Designing a Minibinder for a Prevotellaceae Peptidase M15C Domain-Containing Protein

How does a small protein grip a surface that is partly oily and partly polar? This site on a Peptidase M15C domain-containing protein from Prevotellaceae sets hydrophobic helical residues beside loops bearing charges and backbone groups. Burying the former is favorable, while burying the latter is costly unless new partners replace water.

None of these binders has been made or assayed, so every structure and outcome is a prediction.

Target: MKQLLTTFVLWLCCTLGAQSQIFTSTAIPDSVWQTMQGKTWHDNPYIKRSDLRYLRISHVDLEGRTHVGEMICNKLIADKLLTIFRELYKAHYPIQQMRLPDVYDADDERQMRANNTSCFCYRNISGSKNLSKHARGLAVDINTLYNPYVRYSKKDGSQIVEPATAKKYVNRAADFPYKITRNDLCYKLFTKYGFSWGGAWKNKKDYQHFEFIGR

Starting binder: SYRSRRELRRFFREMRRVFLRARRAGPGGAAIIRAAAEELARYLDELFRDRPPTGSVPYFKQEYLRRLAKRAAKSGSDEDLEEVIAALLELAND

Co-folded model of the target and the binder:
Amino acid sequence: MKQLLTTFVLWLCCTLGAQSQIFTSTAIPDSVWQTMQGKTWHDNPYIKRSDLRYLRISHVDLEGRTHVGEMICNKLIADKLLTIFRELYKAHYPIQQMRLPDVYDADDERQMRANNTSCFCYRNISGSKNLSKHARGLAVDINTLYNPYVRYSKKDGSQIVEPATAKKYVNRAADFPYKITRNDLCYKLFTKYGFSWGGAWKNKKDYQHFEFIGR
Amino acid sequence: SYRSRRELRRFFREMRRVFLRARRAGPGGAAIIRAAAEELARYLDELFRDRPPTGSVPYFKQEYLRRLAKRAAKSGSDEDLEEVIAALLELAND
């Protein structure tokens, strides 16, 4: 079976070109830096421009189309992220989009509704005055619409789902695309490279969220 | 089985013939490509009828290939068919 498929595919390959892929890390270009001002970037005492890297990453969407995504991350995790996303791309793991949050004016609800994948954004944790791990470029959110952040109001115990349009994806036993679980390749790759998954938290669940905790 | 292998050889020879015919047809080639992609999609459903574990590498590779074949069947475009062929090559090299 594999020999016959291999023979057919090799014959077709001789008539067709190979597709290239992109996985690069650079300093943040000036044009990108300008777009970040007052959106994902705010002057602060914790992180400098030189602590961050601009990544270009090939990914495939659920429709099977290849894109080149953009991500800003801490230089400490840049090589790890390129390795992770290269393996996800090789497996054709679906990522719908990877856009800098600046295209959504750094509005978390808007980018999550769009099912974005991203890293750096200087902001507090939702519903808190504590700085997010995203504000240091050390956390990555993956396919956010299908992997909601779920917490409970301290005031009345009501469920808070982010994005608000993701209530139907709170049930993780249901079958739907882009779902991250402990059996998922995305979970396995991120945990292999020293990230902790927010879907494992006890008092709140952040199913999209991976944060770097060490070597 | 041996019967499955013989059927596969025949299937790939016919797919090659259809692809060459579509290339020669020029403007009429879209309908030929759609038909070939539809048959390929049916073949892939049979070939991969035993699903790998959800979330595994083989699972995502097979789902990707199914989605590409369905897209090519809808569009009838050369570009979509070339992507299916590239994905088949990649799978064969695994």

Each design mutates the parent, the best binder so far, and is compared with it. Mutated residues always belong to the binder, and the residues they contact belong to the target.

What happens if we change phenylalanine 12 to tyrosine, phenylalanine 60 to tyrosine, glutamate 82 to leucine and leucine 89 to arginine? Phe12 grazes Leu5, Phe60 rests against Tyr93 and Pro94, Glu82 grazes Leu16, and Leu89 meets Val9 and Leu10.

Result: Binding is far less likely, by the model, and no reliable pose emerges. Added polarity at hydrophobic contacts may be responsible.

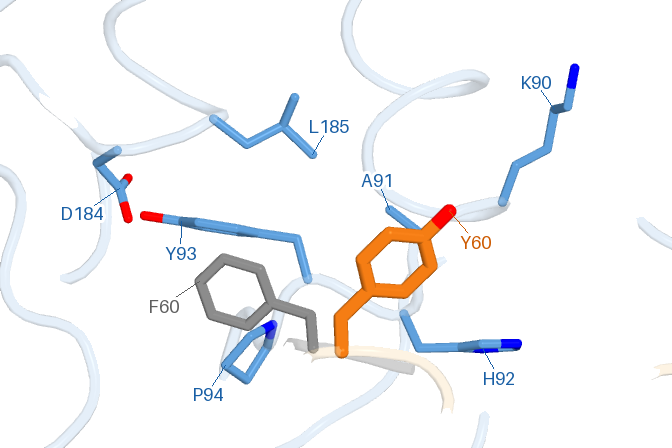
Phenylalanine 60 to tyrosine, overlaid on the parent's pose near target Tyr93 and Pro94, with the old side chain gray, the new orange and target residues blue. The close-ups each come from a single predicted structure, whose polar contacts are dashed; some don't hold up in repeat predictions, and the text doesn't count them.

What about arginine 23 to leucine with phenylalanine 60 to methionine? Arg23 has no regular partner, while Phe60 contacts Tyr93 and Pro94.

Result: The model finds this design much less likely to bind and cannot place it reliably. A flexible chain may substitute poorly for a flat ring.

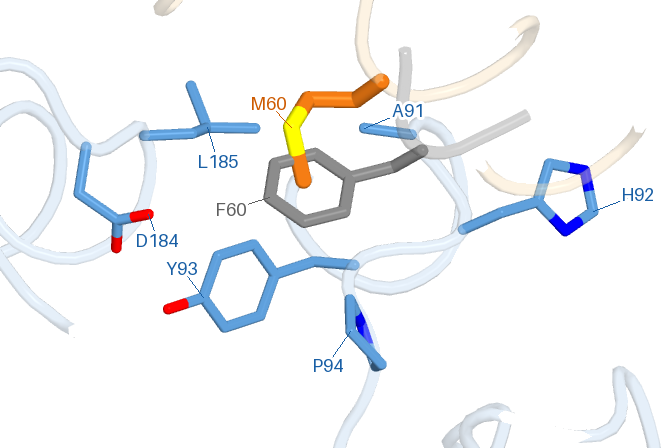
Phenylalanine 60 to methionine, near target Tyr93 and Pro94.

Suppose we change leucine 8 to methionine and tyrosine 64 to asparagine? Leu8 makes no lasting contact; Tyr64 lies against Val60, Gly64 and His92.

Result: Predicted binding becomes far less likely, with no settled pose. Asparagine is probably too small and polar to cover that patch.

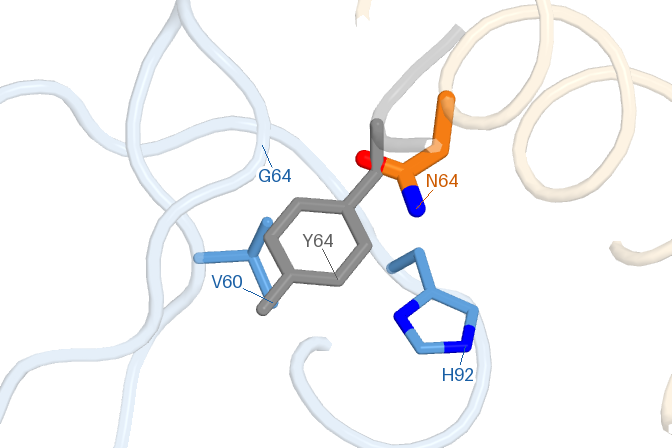
Tyrosine 64 to asparagine, near target Val60, Gly64 and His92.

How would phenylalanine 60 to histidine and alanine 72 to leucine fare? Of the two, only Phe60 consistently touches the target, at Tyr93 and Pro94.

Result: This design is much less likely to bind, by the model, and its placement is uncertain. Histidine keeps a ring, but perhaps too polar a one.

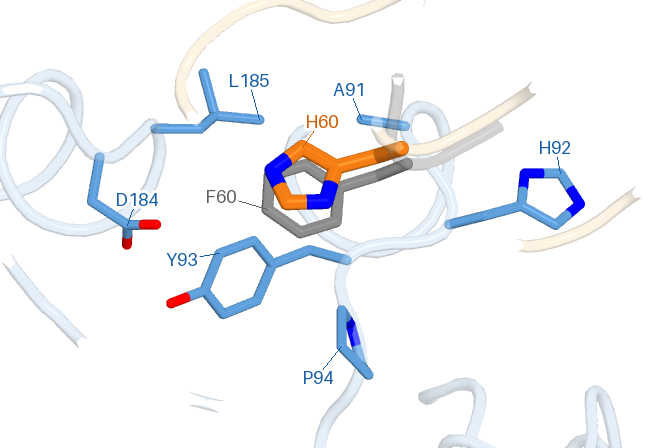
Phenylalanine 60 to histidine, near target Tyr93 and Pro94.

What follows from arginine 16 to lysine, lysine 61 to serine, arginine 67 to methionine and leucine 68 to histidine? Arg16 brushes Phe8, Lys61 meets Ala91, Arg67 hydrogen-bonds to the Leu62 backbone, and Leu68 covers Gly64.

Result: The model makes binding far less likely and offers no dependable pose. Disturbing several contacts along the binder's third helix may be the cause.

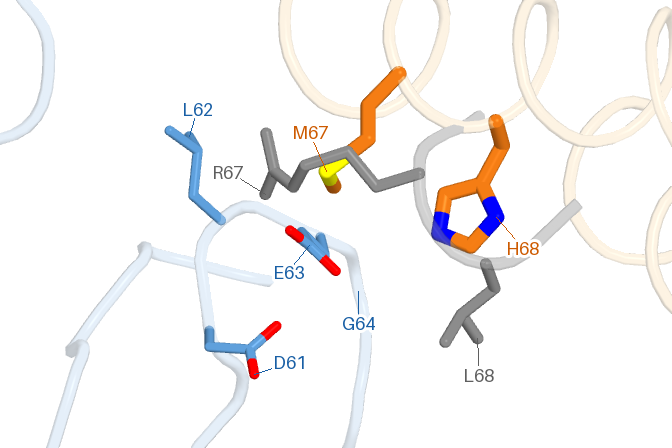
Arginine 67 to methionine and leucine 68 to histidine, near target Leu62 and Gly64.

And arginine 16 to lysine with tyrosine 64 to lysine and leucine 88 to alanine? Arg16 brushes Phe8, Tyr64 spans Val60, Gly64 and His92, and Leu88 has no regular partner.

Result: Binding is much less likely in the model, which leaves the pose unresolved. Trading a broad ring for a charged chain plausibly costs packing.

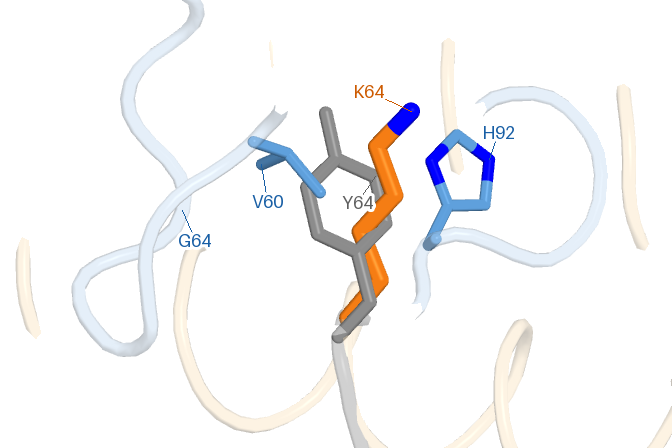
Tyrosine 64 to lysine, overlaid on the parent's pose near target Val60, Gly64 and His92.

What if we pair tyrosine 64 to arginine with leucine 89 to tyrosine? Tyr64 covers that same patch, and Leu89 meets Val9 and Leu10.

Result: By the model, the pair is far less likely to bind, with no trustworthy pose. Either charge at the first position or bulk at the second could interfere.

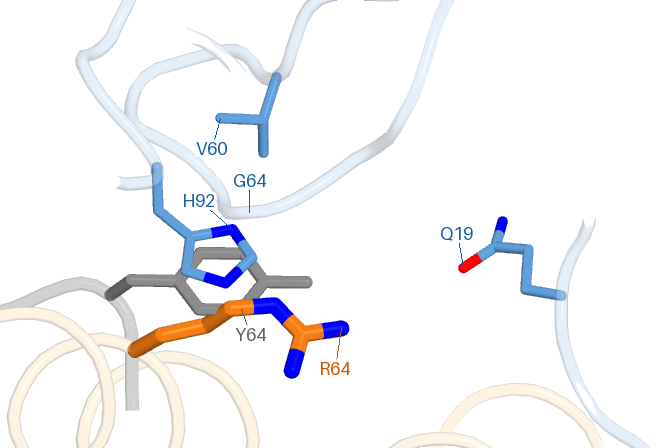
Tyrosine 64 to arginine, overlaid on the parent's pose near target Val60, Gly64 and His92.

What do you expect from arginine 16 to alanine and glutamate 82 to leucine? Arg16 lightly touches Phe8, as Glu82 does Leu16.

Result: The model finds this design far more likely to bind, and it becomes the parent. Ala16 sits against Phe8, and Leu82 against Phe8, Trp11 and Leu12. Nonpolar side chains probably suit this oily helix better than charges. Neither mutation is isolated, and Leu82 did not rescue the first design.

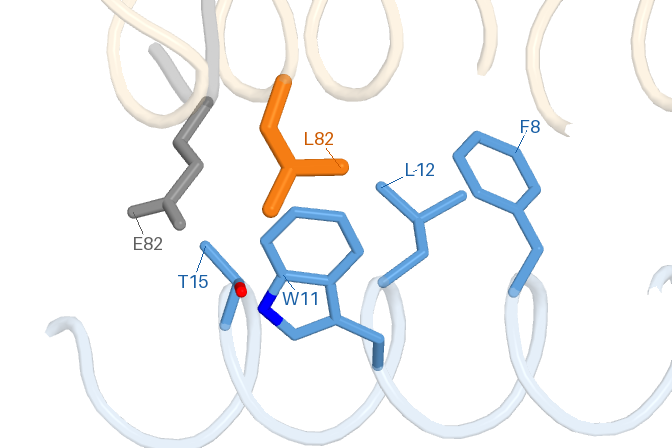
Glutamate 82 to leucine, with the old binder overlaid on the new pose near target Phe8, Trp11 and Leu12.

How about arginine 17 to leucine, threonine 54 to serine and tyrosine 64 to leucine? Arg17 contacts Met1, Thr54 grazes Asn183, and Tyr64 spans Val60, Gly64 and His92.

Result: Modelled binding is much less likely. The pose shifts, with Leu17 reaching Leu5, Ser54 also brushing Leu185 and binder Arg71 pairing with target Glu63. However, binder Leu64 misses Val60 and binder Leu82 loses Leu12, which may outweigh the gains.

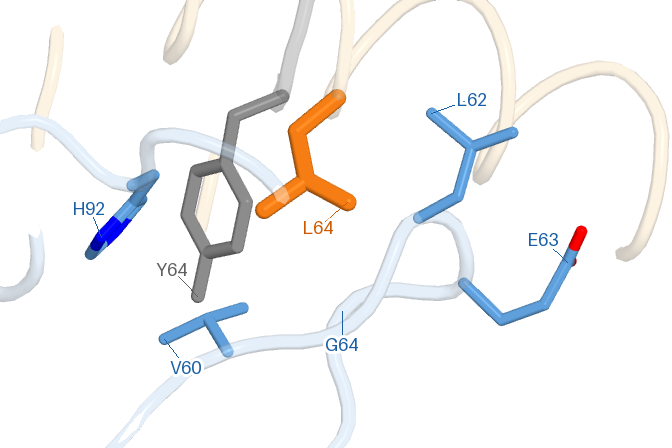
Tyrosine 64 to leucine, near target Val60, Gly64 and His92.

What comes of serine 4 to isoleucine, arginine 17 to valine and lysine 74 to arginine? Of these, only Arg17 has a regular partner, Met1.

Result: This design is far more likely to bind, by the model, and becomes the parent. None of the new side chains consistently touches the target. Binder Glu90 gains packing against His92, but the contacts do not explain so large an effect.

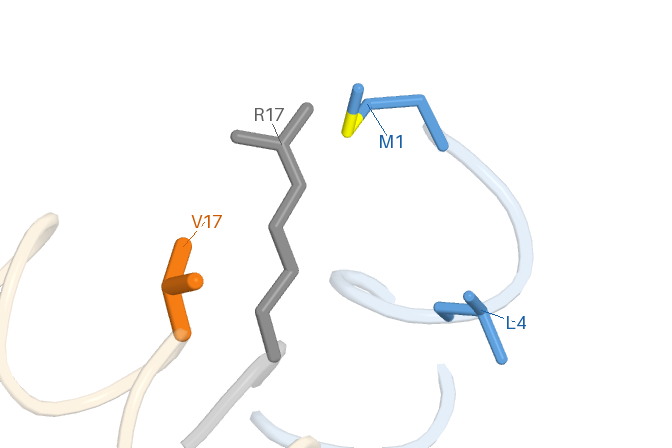
Arginine 17 to valine, near target Met1 and Leu4.

Suppose we change glycine 55 to asparagine and leucine 82 to valine? Gly55 shares a backbone hydrogen bond with Leu185, and Leu82 contacts Phe8.

Result: The model rates binding far less likely and finds no firm pose. The loop may need glycine's flexibility, or valine may reach too little of the target.

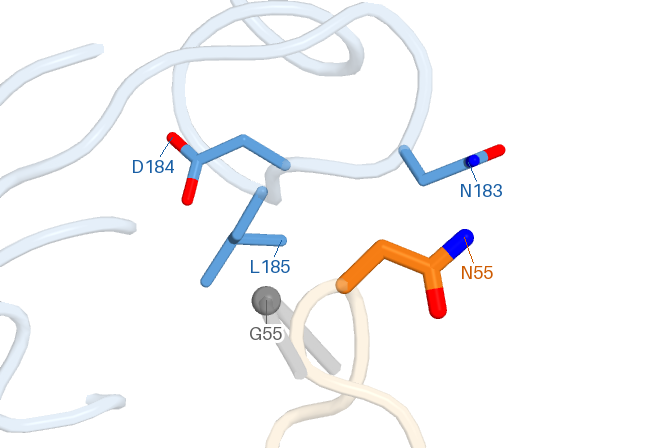
Glycine 55 to asparagine, near target Asn183, Asp184 and Leu185.

What about glycine 55 to tyrosine with isoleucine 85 to tyrosine? Gly55 bonds to Leu185, while Ile85 leans on Phe8.

Result: Binding is predicted to be much less likely, and the placement is unclear. Either large ring could crowd a close contact.

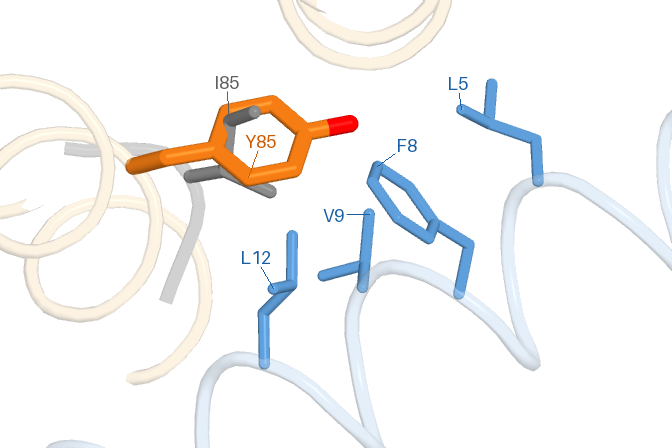
Isoleucine 85 to tyrosine, near target Phe8, Val9 and Leu12.

Where do valine 57 to methionine, tyrosine 64 to serine, arginine 71 to tryptophan and leucine 82 to tryptophan lead? Val57 touches Ala91 and Leu185, Tyr64 its usual patch, and Leu82 Phe8. Arg71 hydrogen-bonds to the Glu63 backbone and lies against the like-charged Arg65.

Result: By the model, this design is far less likely to bind, with no reliable arrangement. Losing the tyrosine ring is one plausible cause among several.

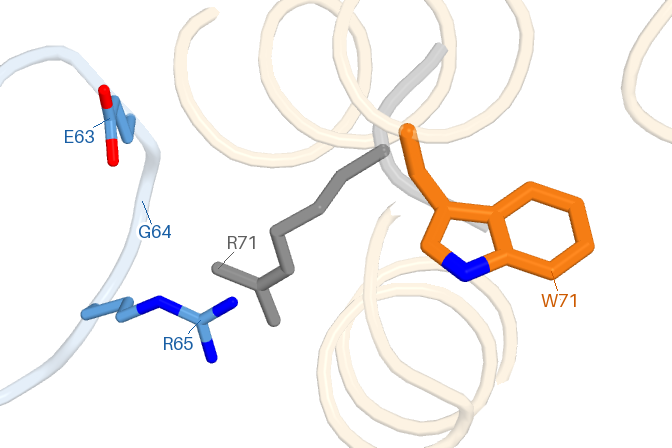
Arginine 71 to tryptophan, overlaid on the parent's pose near target Glu63 and Arg65.

What happens with valine 17 to arginine, phenylalanine 19 to tyrosine, leucine 68 to isoleucine and glutamate 83 to glutamine? Val17 lacks a regular partner, Phe19 meets Phe8, Leu68 covers Gly64, and Glu83 grazes Gln19 and Gly64.

Result: Binding is more likely, by the model, making this the parent. Arg17 contacts Leu5, Tyr19 contacts Leu12, Ile68 still covers Gly64, and Gln83 hydrogen-bonds to that glycine's backbone. Binder Arg74 also gains a salt bridge with Glu63. Glutamine can donate a hydrogen bond where glutamate cannot, which may contribute.

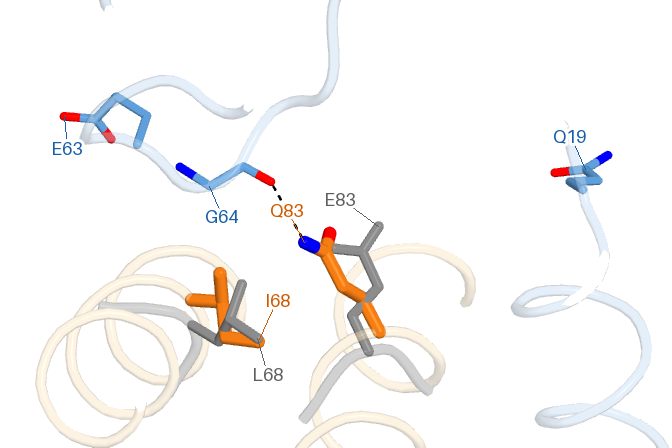
Leucine 68 to isoleucine and glutamate 83 to glutamine, near target Gln19, Glu63 and Gly64.

How would phenylalanine 60 to methionine, lysine 61 to isoleucine and arginine 67 to alanine fare? Phe60 meets Tyr93 and Pro94, Lys61 meets Ala91, and Arg67 meets Leu62.

Result: The model judges binding much less likely. Met60 keeps the ring's partners, but Ile61 only skims Ala91, Ala67 contacts Glu63 instead, and binder Glu90 loses its hydrogen bond and packing with His92. A looser fit around these residues seems likely.

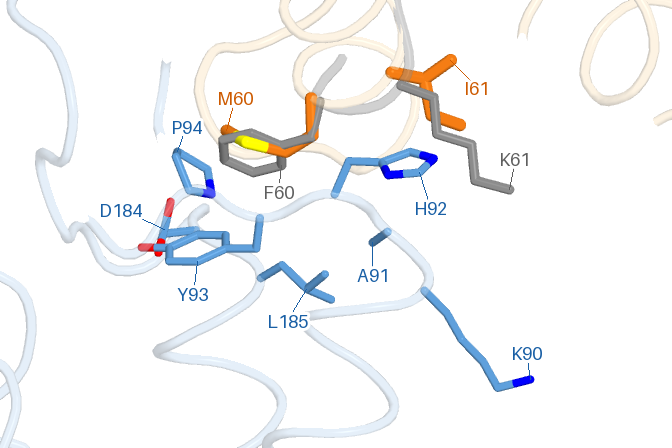
Phenylalanine 60 to methionine and lysine 61 to isoleucine, near target Ala91, Tyr93 and Pro94.

And glycine 55 to histidine with valine 57 to tryptophan? Gly55 bonds to the Leu185 backbone, and Val57 rests against Ala91 and Leu185.

Result: This design is far less likely to bind, by the model. His55 touches Asp184 and Lys188, and Trp57 adds Glu87, but the backbone hydrogen bond disappears. Extra contacts apparently do not compensate.

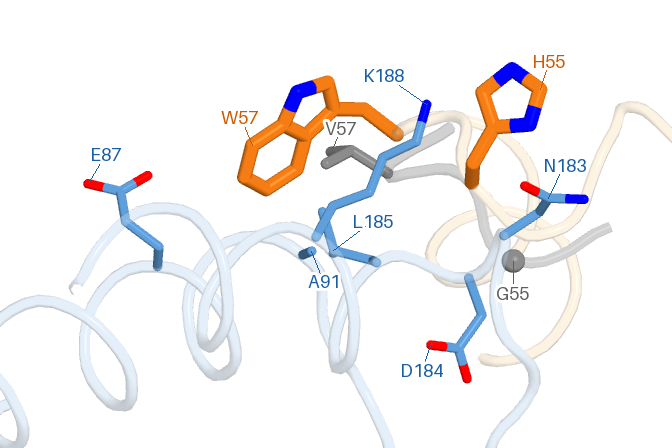
Glycine 55 to histidine and valine 57 to tryptophan, near target Glu87, Asp184, Leu185 and Lys188.

What of leucine 20 to isoleucine, tyrosine 64 to leucine and glutamate 90 to histidine? Leu20 contacts Leu5 and Phe8, Tyr64 spans Val60, Gly64 and His92, and Glu90 hydrogen-bonds to His92.

Result: Predicted binding is much less likely, with no settled pose. Changing two partners of target His92 together may be the reason.

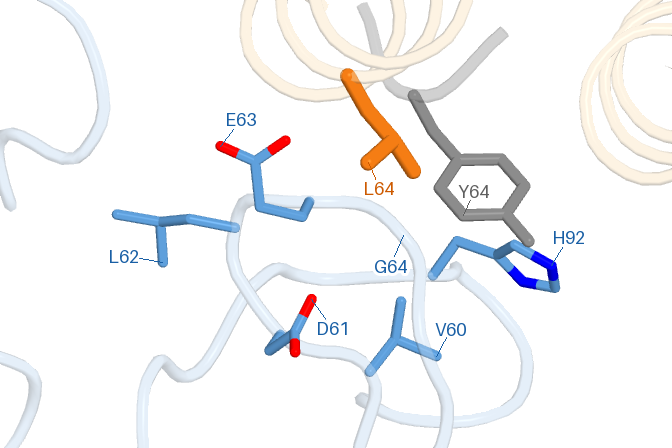
Tyrosine 64 to leucine, near target Val60, Gly64 and His92.

The best design overall is therefore the current parent, far more likely to bind than the start, by the model. It carries Ile4, Ala16, Tyr19, Ile68, Arg74, Leu82 and Gln83, with position 17 back to arginine.

Final binder: SYRIRRELRRFFREMARVYLRARRAGPGGAAIIRAAAEELARYLDELFRDRPPTGSVPYFKQEYLRRIAKRAARSGSDEDLLQVIAALLELAND

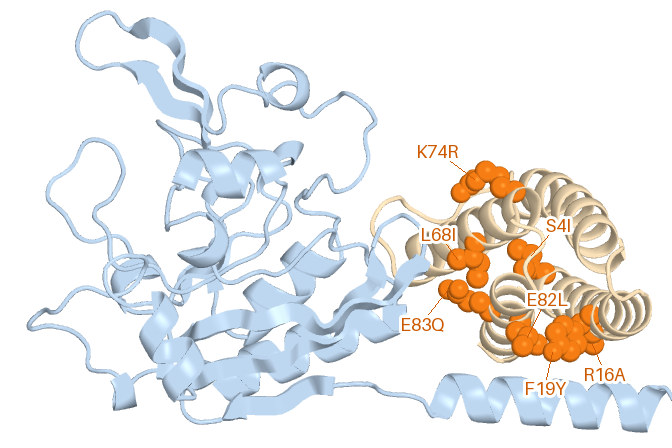
The final complex, with the target pale blue, the binder pale orange and side chains that differ from the start as orange spheres.

So what does this target want? Along its hydrophobic helix, the predictions favor largely nonpolar binder residues: Ala16, Tyr19, Leu20, Leu82, Ile85, Ala86 and Leu89. Against its loops, they favor aromatic binder residues, Phe60 on target Tyr93 and Pro94, and Tyr64 across target Val60, Gly64 and His92. Beside target Leu185, they favor the binder's Gly55 and compact Val57. Polar contacts complete the modelled interface, with binder Arg71 and Arg74 engaging target Glu63, Gln83 the Gly64 backbone, and Glu90 His92.

The predictions argue against replacing binder Gly55, Phe60 or Tyr64, and against charges at binder positions 16, 82 and 89. Because mutations always come in groups here, each of these preferences remains an inference.